Designing a nanobody against a ferredoxin-type protein

The target is a 4Fe-4S ferredoxin-type domain-containing protein: MKMAKYKLQADVKKCIGCHSCEIACKQEFHLPVGPMPIRVVKIGPRMINGGLRTDYVPVFCKHCEDAPCIRACPEHALYKRPDGIVMVNKEKCIGCQLCIDACPINAPQFNPELGKIELCNLCAHRIEKGEKPLCVLVCPARCLYFGETTEVNKKMQEIKVKDVFNFK

The starting nanobody, numbered sequentially along its chain: QVQLQESGGGLVQAGGSLRLSCAASGRTDSIKRVAWFRQTPGKEREFVAAIYWTSGNPLYADSVKGRLTISRGNAKNTVSLQMNVLKPDDTAVYYCAALALPGHLPSLYWGQGTQVTVSS

Computed backbone of the complex, before any changes:
Amino acid sequence: MKMAKYKLQADVKKCIGCHSCEIACKQEFHLPVGPMPIRVVKIGPRMINGGLRTDYVPVFCKHCEDAPCIRACPEHALYKRPDGIVMVNKEKCIGCQLCIDACPINAPQFNPELGKIELCNLCAHRIEKGEKPLCVLVCPARCLYFGETTEVNKKMQEIKVKDVFNFK
Amino acid sequence: QVQLQESGGGLVQAGGSLRLSCAASGRTDSIKRVAWFRQTPGKEREFVAAIYWTSGNPLYADSVKGRLTISRGNAKNTVSLQMNVLKPDDTAVYYCAALALPGHLPSLYWGQGTQVTVSS
């Protein structure tokens, strides 16, 4: 099984819930009210260790190796590029929304103006020019990491180790 | 491991009605959603309607909104498509499909289709 070339990953503990990533993404792709290829989910408030806590989770397509959305698409509108990025061929998409239900995190989103599915594509038009995804650039908390998969995995492991051992 | 069988197709005059049924068997506990599609020879397949298996919440294509009603059928493990005010343009083979989530890999299962012919 071949590892995807690129990875986008969130350090959830850093997310401040500002929704800048959502807005930047919608503006870049000219999306109407509704579909958000990256969306921030609020969890809480809840009681943890005697304190009230609210967490924010950026949710976006993980470009899975064995993508459930591709398996569910009756028209094969969802496909994987050689670099592992999952894309939507909107000419083939018939708007049945089965892919949304197949995805465990509901990453595909319905665009009611087009009658088609929207999905994070890691800003393919930008990364092909050597630029970063817009959601990464606008995040004030710097909680989104993008790059080659091995480099992102290494960075996330460093973050996890620092947390476990309480490095400052 | 879900099997689907459509029924209820046939010949009907324009303005008439038909009720299609989709009966599911096998691992029906794994079904999340059932959808109807239709295809006219020489044309691409068209989404018609879908329903959530457990909640019964429907979704319709814009082209059929107001004329077709999808619902859970009266018989166990069935889905119905009530088709009213039929037009010659509704002539097609109608297929049901089930999105099943058996464990970690979703699968889409298809029925064999039922012919609907609307004469003018």

Every structure and effect on binding here comes from a computer prediction, not a measurement.

What happens when the starting design takes L105F+L108E? It comes out far behind in the prediction, with no reliable pose. In the parent, the best design so far, CDR3 residue Leu105 rests against target Arg71, and Leu108 against target Pro74 and Leu98. A charge on that nonpolar patch may be costly, though the swaps cannot be judged separately.

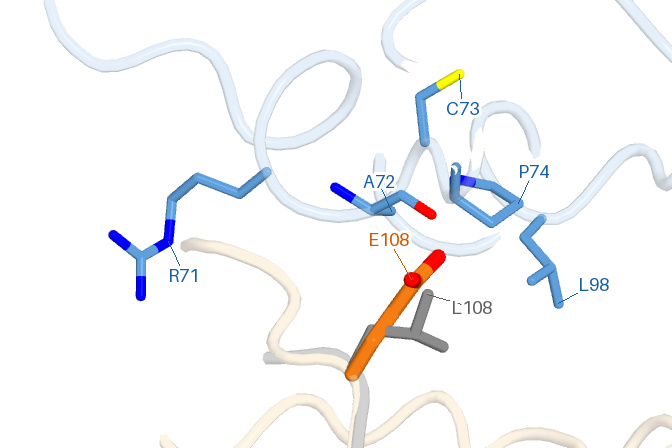
L108E on the parent's pose near target Pro74 and Leu98, with the old side chain gray, the new one orange and target residues blue. Throughout, dashed lines are the polar contacts of just the one model drawn; some don't hold up in repeat predictions, and the text doesn't count them.

How does Y52D+L59V fare in CDR2? This pair also falls far behind. The parent's Tyr52 hydrogen-bonds to target Asp101, while its Leu59 lies against target Gln97. The variant has no dependable pose, but an aspartate facing Asp101 would plausibly repel it.

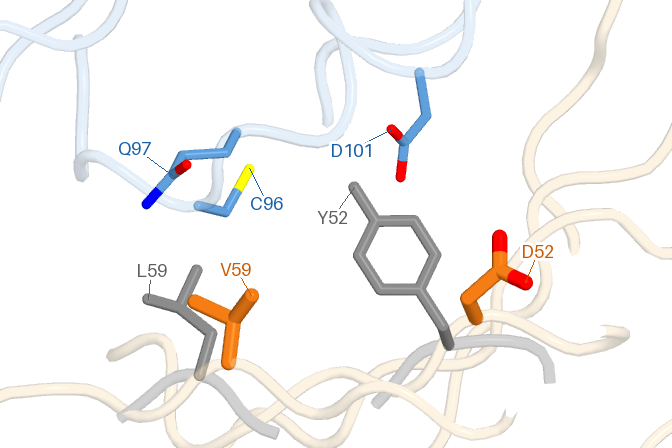
Y52D and L59V with target Cys96, Gln97 and Asp101.

What about H104T+P106Y+S107D in CDR3? The trio comes out ahead in the prediction and becomes the parent. Binder Ser107 hydrogen-bonded to target Arg71, and Asp107 now forms a salt bridge with it. Tyr106 keeps proline's backbone hydrogen bond to Arg71 and its contact with target Ala102, but loses target Pro68. Position 104 has no lasting contact either way. The charge pairing is a likely contributor, although it is not isolated.

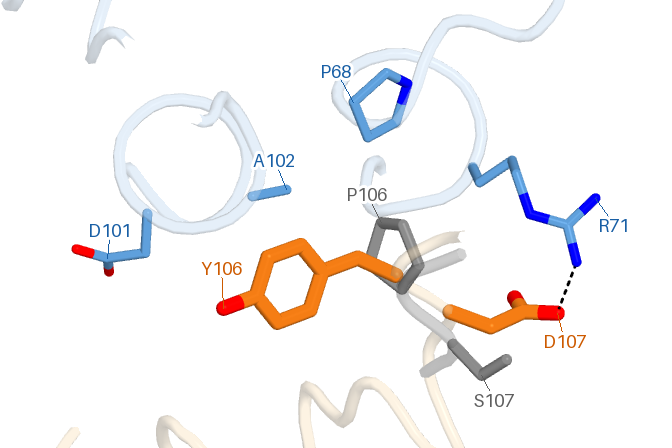
P106Y and S107D with target Pro68, Arg71, Asp101 and Ala102.

Where does A35M+L105F land? It comes out behind, and the pose changes. In CDR1, Met35 reaches target Cys96, where alanine had no regular partner. Leu105 lay against target Asp66 and Arg71, whereas Phe105 meets target Pro112 and Glu113. The larger side chains find new contacts, but apparently in a less favorable arrangement.

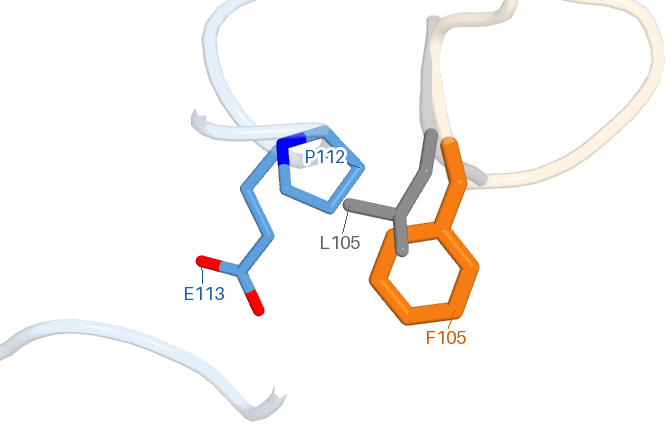
L105F near target Pro112 and Glu113, with the old binder laid onto the new pose.

What does L59M+L99Y+Y106P do? The prediction puts it far behind, without a settled pose. The parent's CDR3 residue Leu99 nestles among target Ala72, Leu98, Asp101 and Ala102, where tyrosine may be too bulky. Methionine also replaces the leucine touching target Gln97. Proline at 106 was compatible with the starting pose, so it seems a less likely cause.

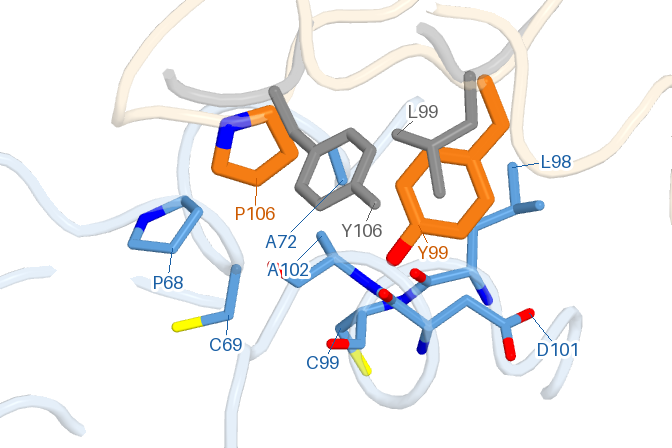
L99Y and Y106P on the parent's pose near target Pro68, Ala72, Leu98 and Ala102.

And R33N+L105E+D107Q? This round ends far behind, with the binder's placement uncertain. The parent has salt bridges from CDR1 residue Arg33 to target Asp101 and from Asp107 to target Arg71. Neutral amides can make neither, and Glu105 could also bring negative charge near target Asp66.

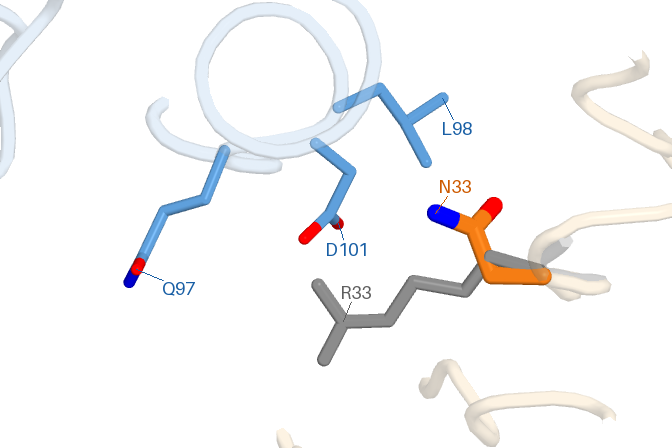
R33N on the parent's pose near target Gln97, Leu98 and Asp101.

How does L105Q+D107E compare? It trails the parent by a wide margin and yields no trustworthy pose. Glutamate keeps the charge that pairs with target Arg71 but is longer, and glutamine replaces the leucine against target Asp66 and Arg71 with a polar group. Reach may matter as well as charge, though either swap could be responsible.

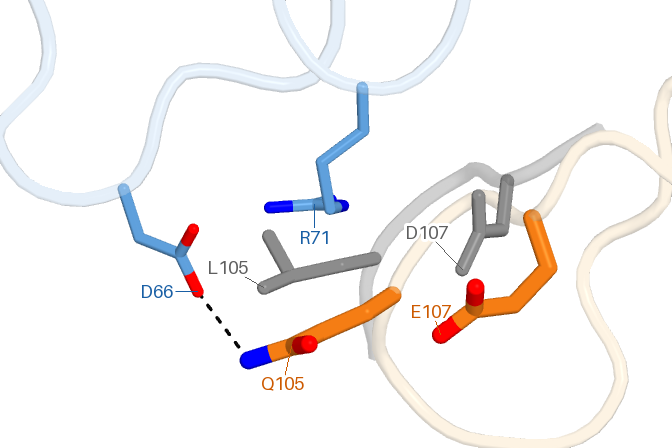
L105Q and D107E with target Asp66 and Arg71.

What comes of L99P+L108F? The design drops far behind in the prediction, with no firm placement. Both of the parent's leucines touch target Ala72 and Leu98. Proline restricts the backbone and phenylalanine adds a broad ring, so hydrophobic character alone may not ensure a fit.

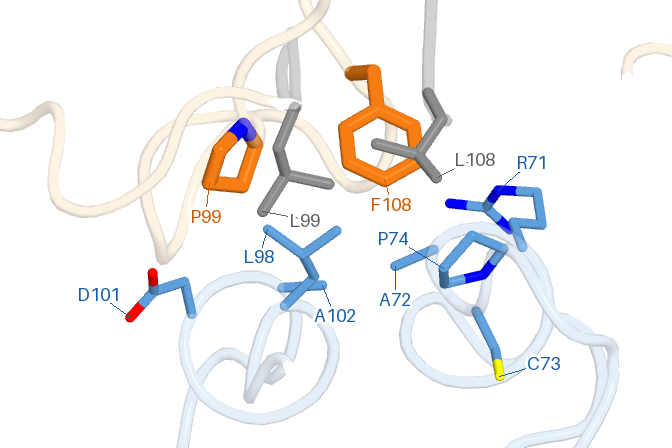
L99P and L108F with target Ala72, Pro74, Leu98 and Ala102.

What is the effect of L59A+Y106W? It finishes far behind, its pose unresolved. Alanine probably cannot reach target Gln97 as the binder's leucine does, and tryptophan may crowd the spot where Tyr106 meets target Arg71 and Ala102.

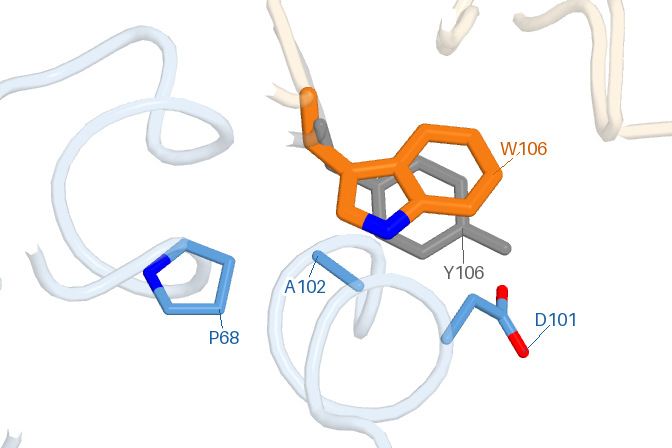
Y106W with target Pro68, Asp101 and Ala102.

How about L59I+L108M? These swaps also come out far behind, with no reliable pose. Both are chemically mild, yet isoleucine branches differently beside target Gln97, and methionine offers a flexible, unbranched chain to target Ala72, Pro74 and Leu98. Exact shape seems to matter at one site or both.

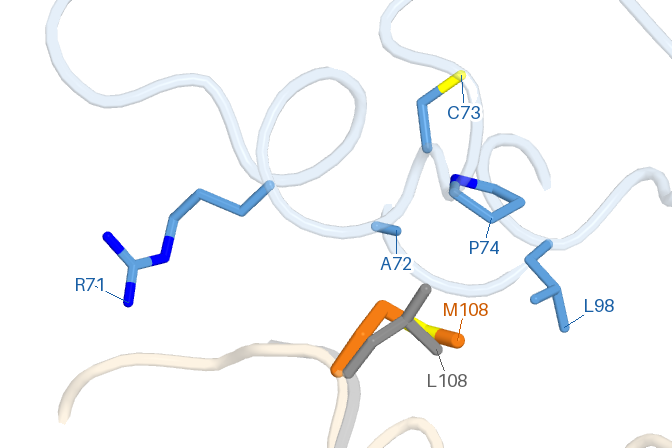
L108M on the parent's pose near target Ala72, Pro74 and Leu98.

Where does L59F+L99F+L108W leave the design? Far behind in the prediction, and without a clear position on the target. Aromatic rings replace the leucine at target Gln97 and those around target Leu98. If the leucines already fill the available space, rings would push the surfaces apart.

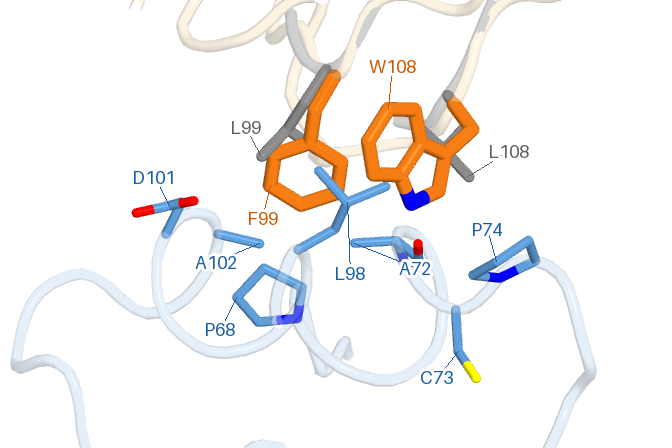
L99F and L108W on the parent's pose near target Ala72, Pro74, Leu98 and Ala102.

What follows from R33Y+D107Q? The variant lands far behind, lacking a dependable pose. Tyrosine might mimic the way binder Arg33 lies against target Leu98, but it has no positive charge for target Asp101. Gln107 likewise gives up the salt bridge to target Arg71, again suggesting that at least one of these pairings matters.

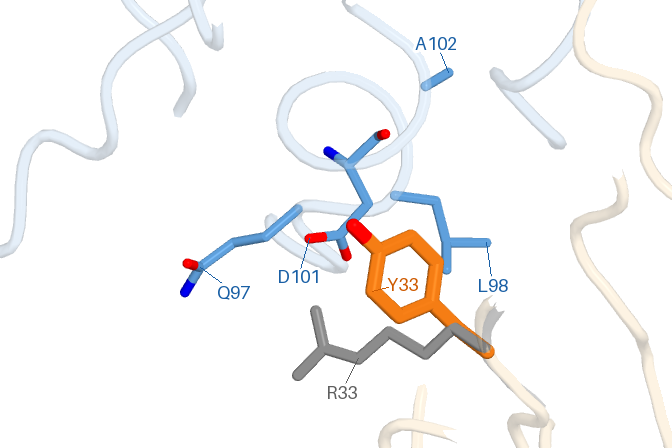
R33Y on the parent's pose near target Gln97, Leu98, Asp101 and Ala102.

How does Y52L+L59F+Y106D turn out? It comes out far behind, and no convincing pose emerges. Leucine lacks the hydroxyl that lets binder Tyr52 hydrogen-bond to target Asp101. Phe59 adds bulk by target Gln97, and Asp106 puts a charge where tyrosine met target Ala102. Any of these could contribute.

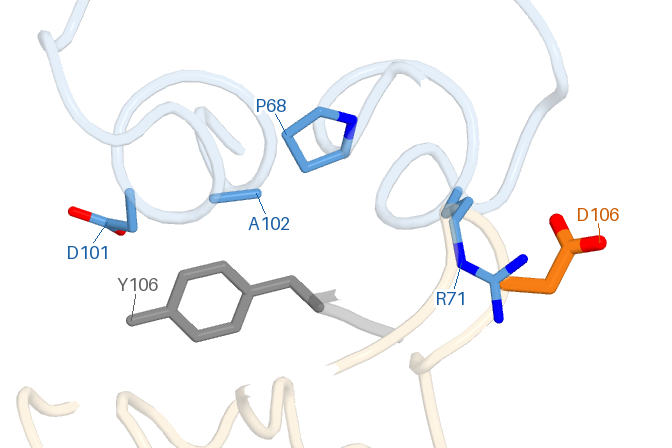
Y106D on the parent's pose near target Pro68, Arg71, Asp101 and Ala102.

What does S55D+N57T bring to CDR2? The pair comes out ahead in the prediction and is carried forward. Neither position holds a steady contact with the target before or after, so the contacts do not explain the gain.

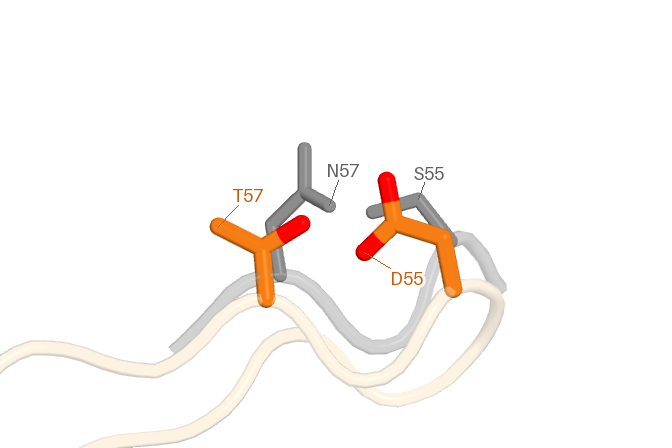
S55D and N57T, with no target residue close enough to be drawn.

And L105G+Y106T? This design moves ahead and becomes the parent. Leu105 lay against target Asp66 and Arg71, while Gly105 only grazes Arg71. Thr106 keeps neither tyrosine's backbone hydrogen bond to Arg71 nor its contact with target Ala102. Elsewhere, binder Lys32 leaves target Asp101, but binder Arg33 now presses against that aspartate, binder Leu101 against Ala102, and binder Asp107 against Arg71. Smaller residues may let the loop settle differently.

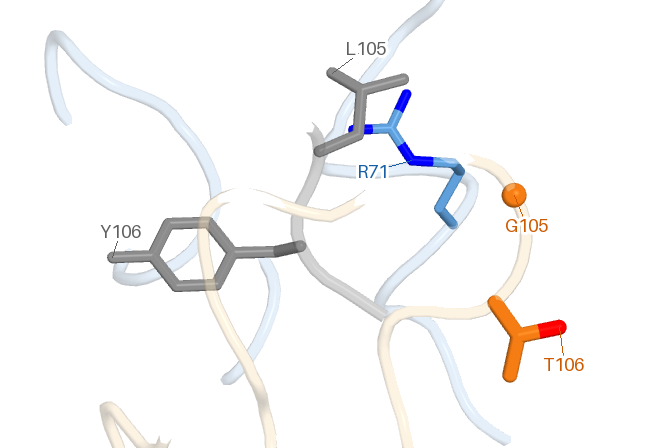
L105G and Y106T near target Arg71, with the old binder laid onto the new pose.

What happens with G103E+L108M? The prediction places it far behind, with an uncertain pose. The parent's CDR3 residue Gly103 just brushes target Arg71. Glutamate could in principle pair with that arginine, but it costs glycine's flexibility, and methionine again replaces the leucine on target Pro74 and Leu98.

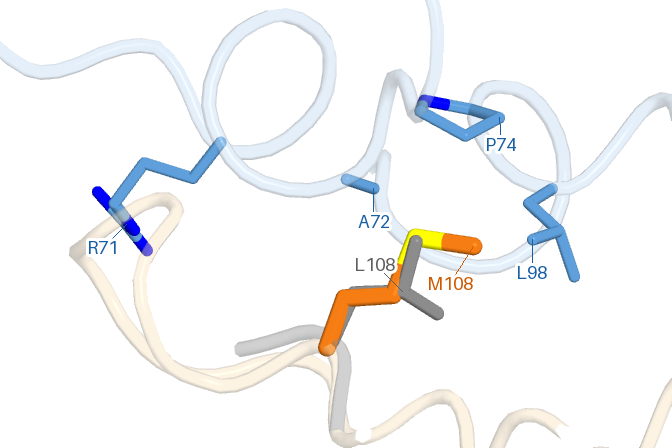
L108M on the parent's pose near target Arg71, Ala72, Pro74 and Leu98.

How does D107Y+L108Q fare? It comes out far behind and cannot be placed reliably. Tyrosine cannot make binder Asp107's salt bridge to target Arg71, and glutamine brings a polar amide to nonpolar target Pro74 and Leu98. Both plausibly weaken the fit.

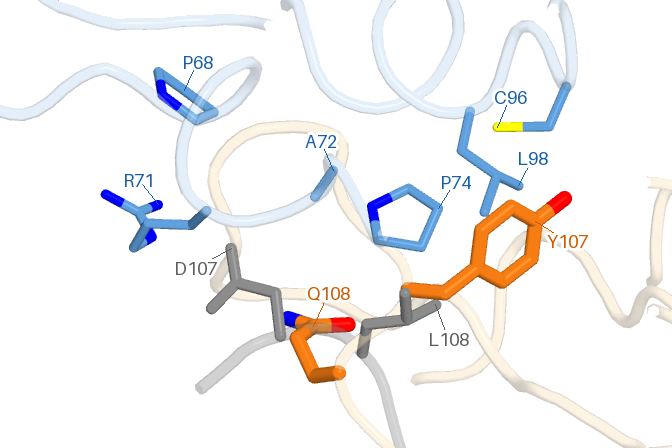
D107Y and L108Q on the parent's pose near target Arg71, Pro74 and Leu98.

The best design carries S55D+N57T+H104T+L105G+P106T+S107D, and comes out far ahead of the start with a confidently predicted interface: QVQLQESGGGLVQAGGSLRLSCAASGRTDSIKRVAWFRQTPGKEREFVAAIYWTDGTPLYADSVKGRLTISRGNAKNTVSLQMNVLKPDDTAVYYCAALALPGTGTDLYWGQGTQVTVSS

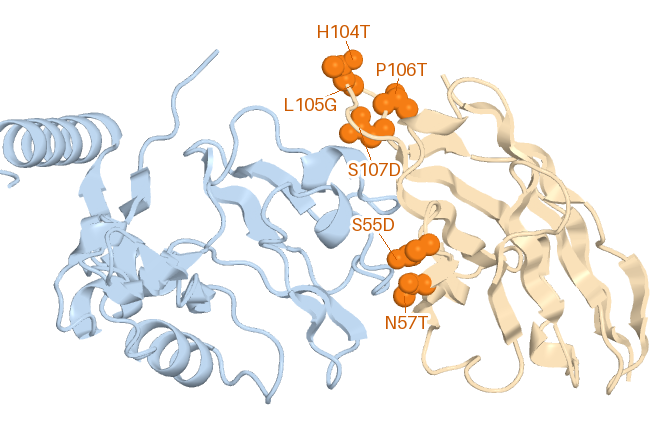
The final complex, with the target pale blue, the binder pale orange and side chains that differ from the start as orange spheres.

The predictions favor a binder that covers the target's nonpolar patch and complements the nearby charges. Framework residues Phe37, Phe47 and Trp110, never swapped here, together cover target Pro74, Ile94, Cys96 and Leu98. Binder Leu108 rests on target Pro74 and Leu98, binder Leu99 and Leu101 meet target Ala102, and binder Leu59 meets target Gln97. For polar partners, target Asp101 takes the positive charge of Arg33 and a hydrogen bond from Tyr52, target Arg71 takes the short acid Asp107, and target Glu75 pairs with framework Arg45.

The predictions also favor small residues at binder positions 105 and 106, as a pair. They disfavor neutralizing the salt bridges, placing an acid opposite target Asp101, and replacing the binder's leucines at 59, 99 or 108, even with other hydrophobic residues. Since every round combines swaps, these preferences are inferred from patterns rather than isolated effects.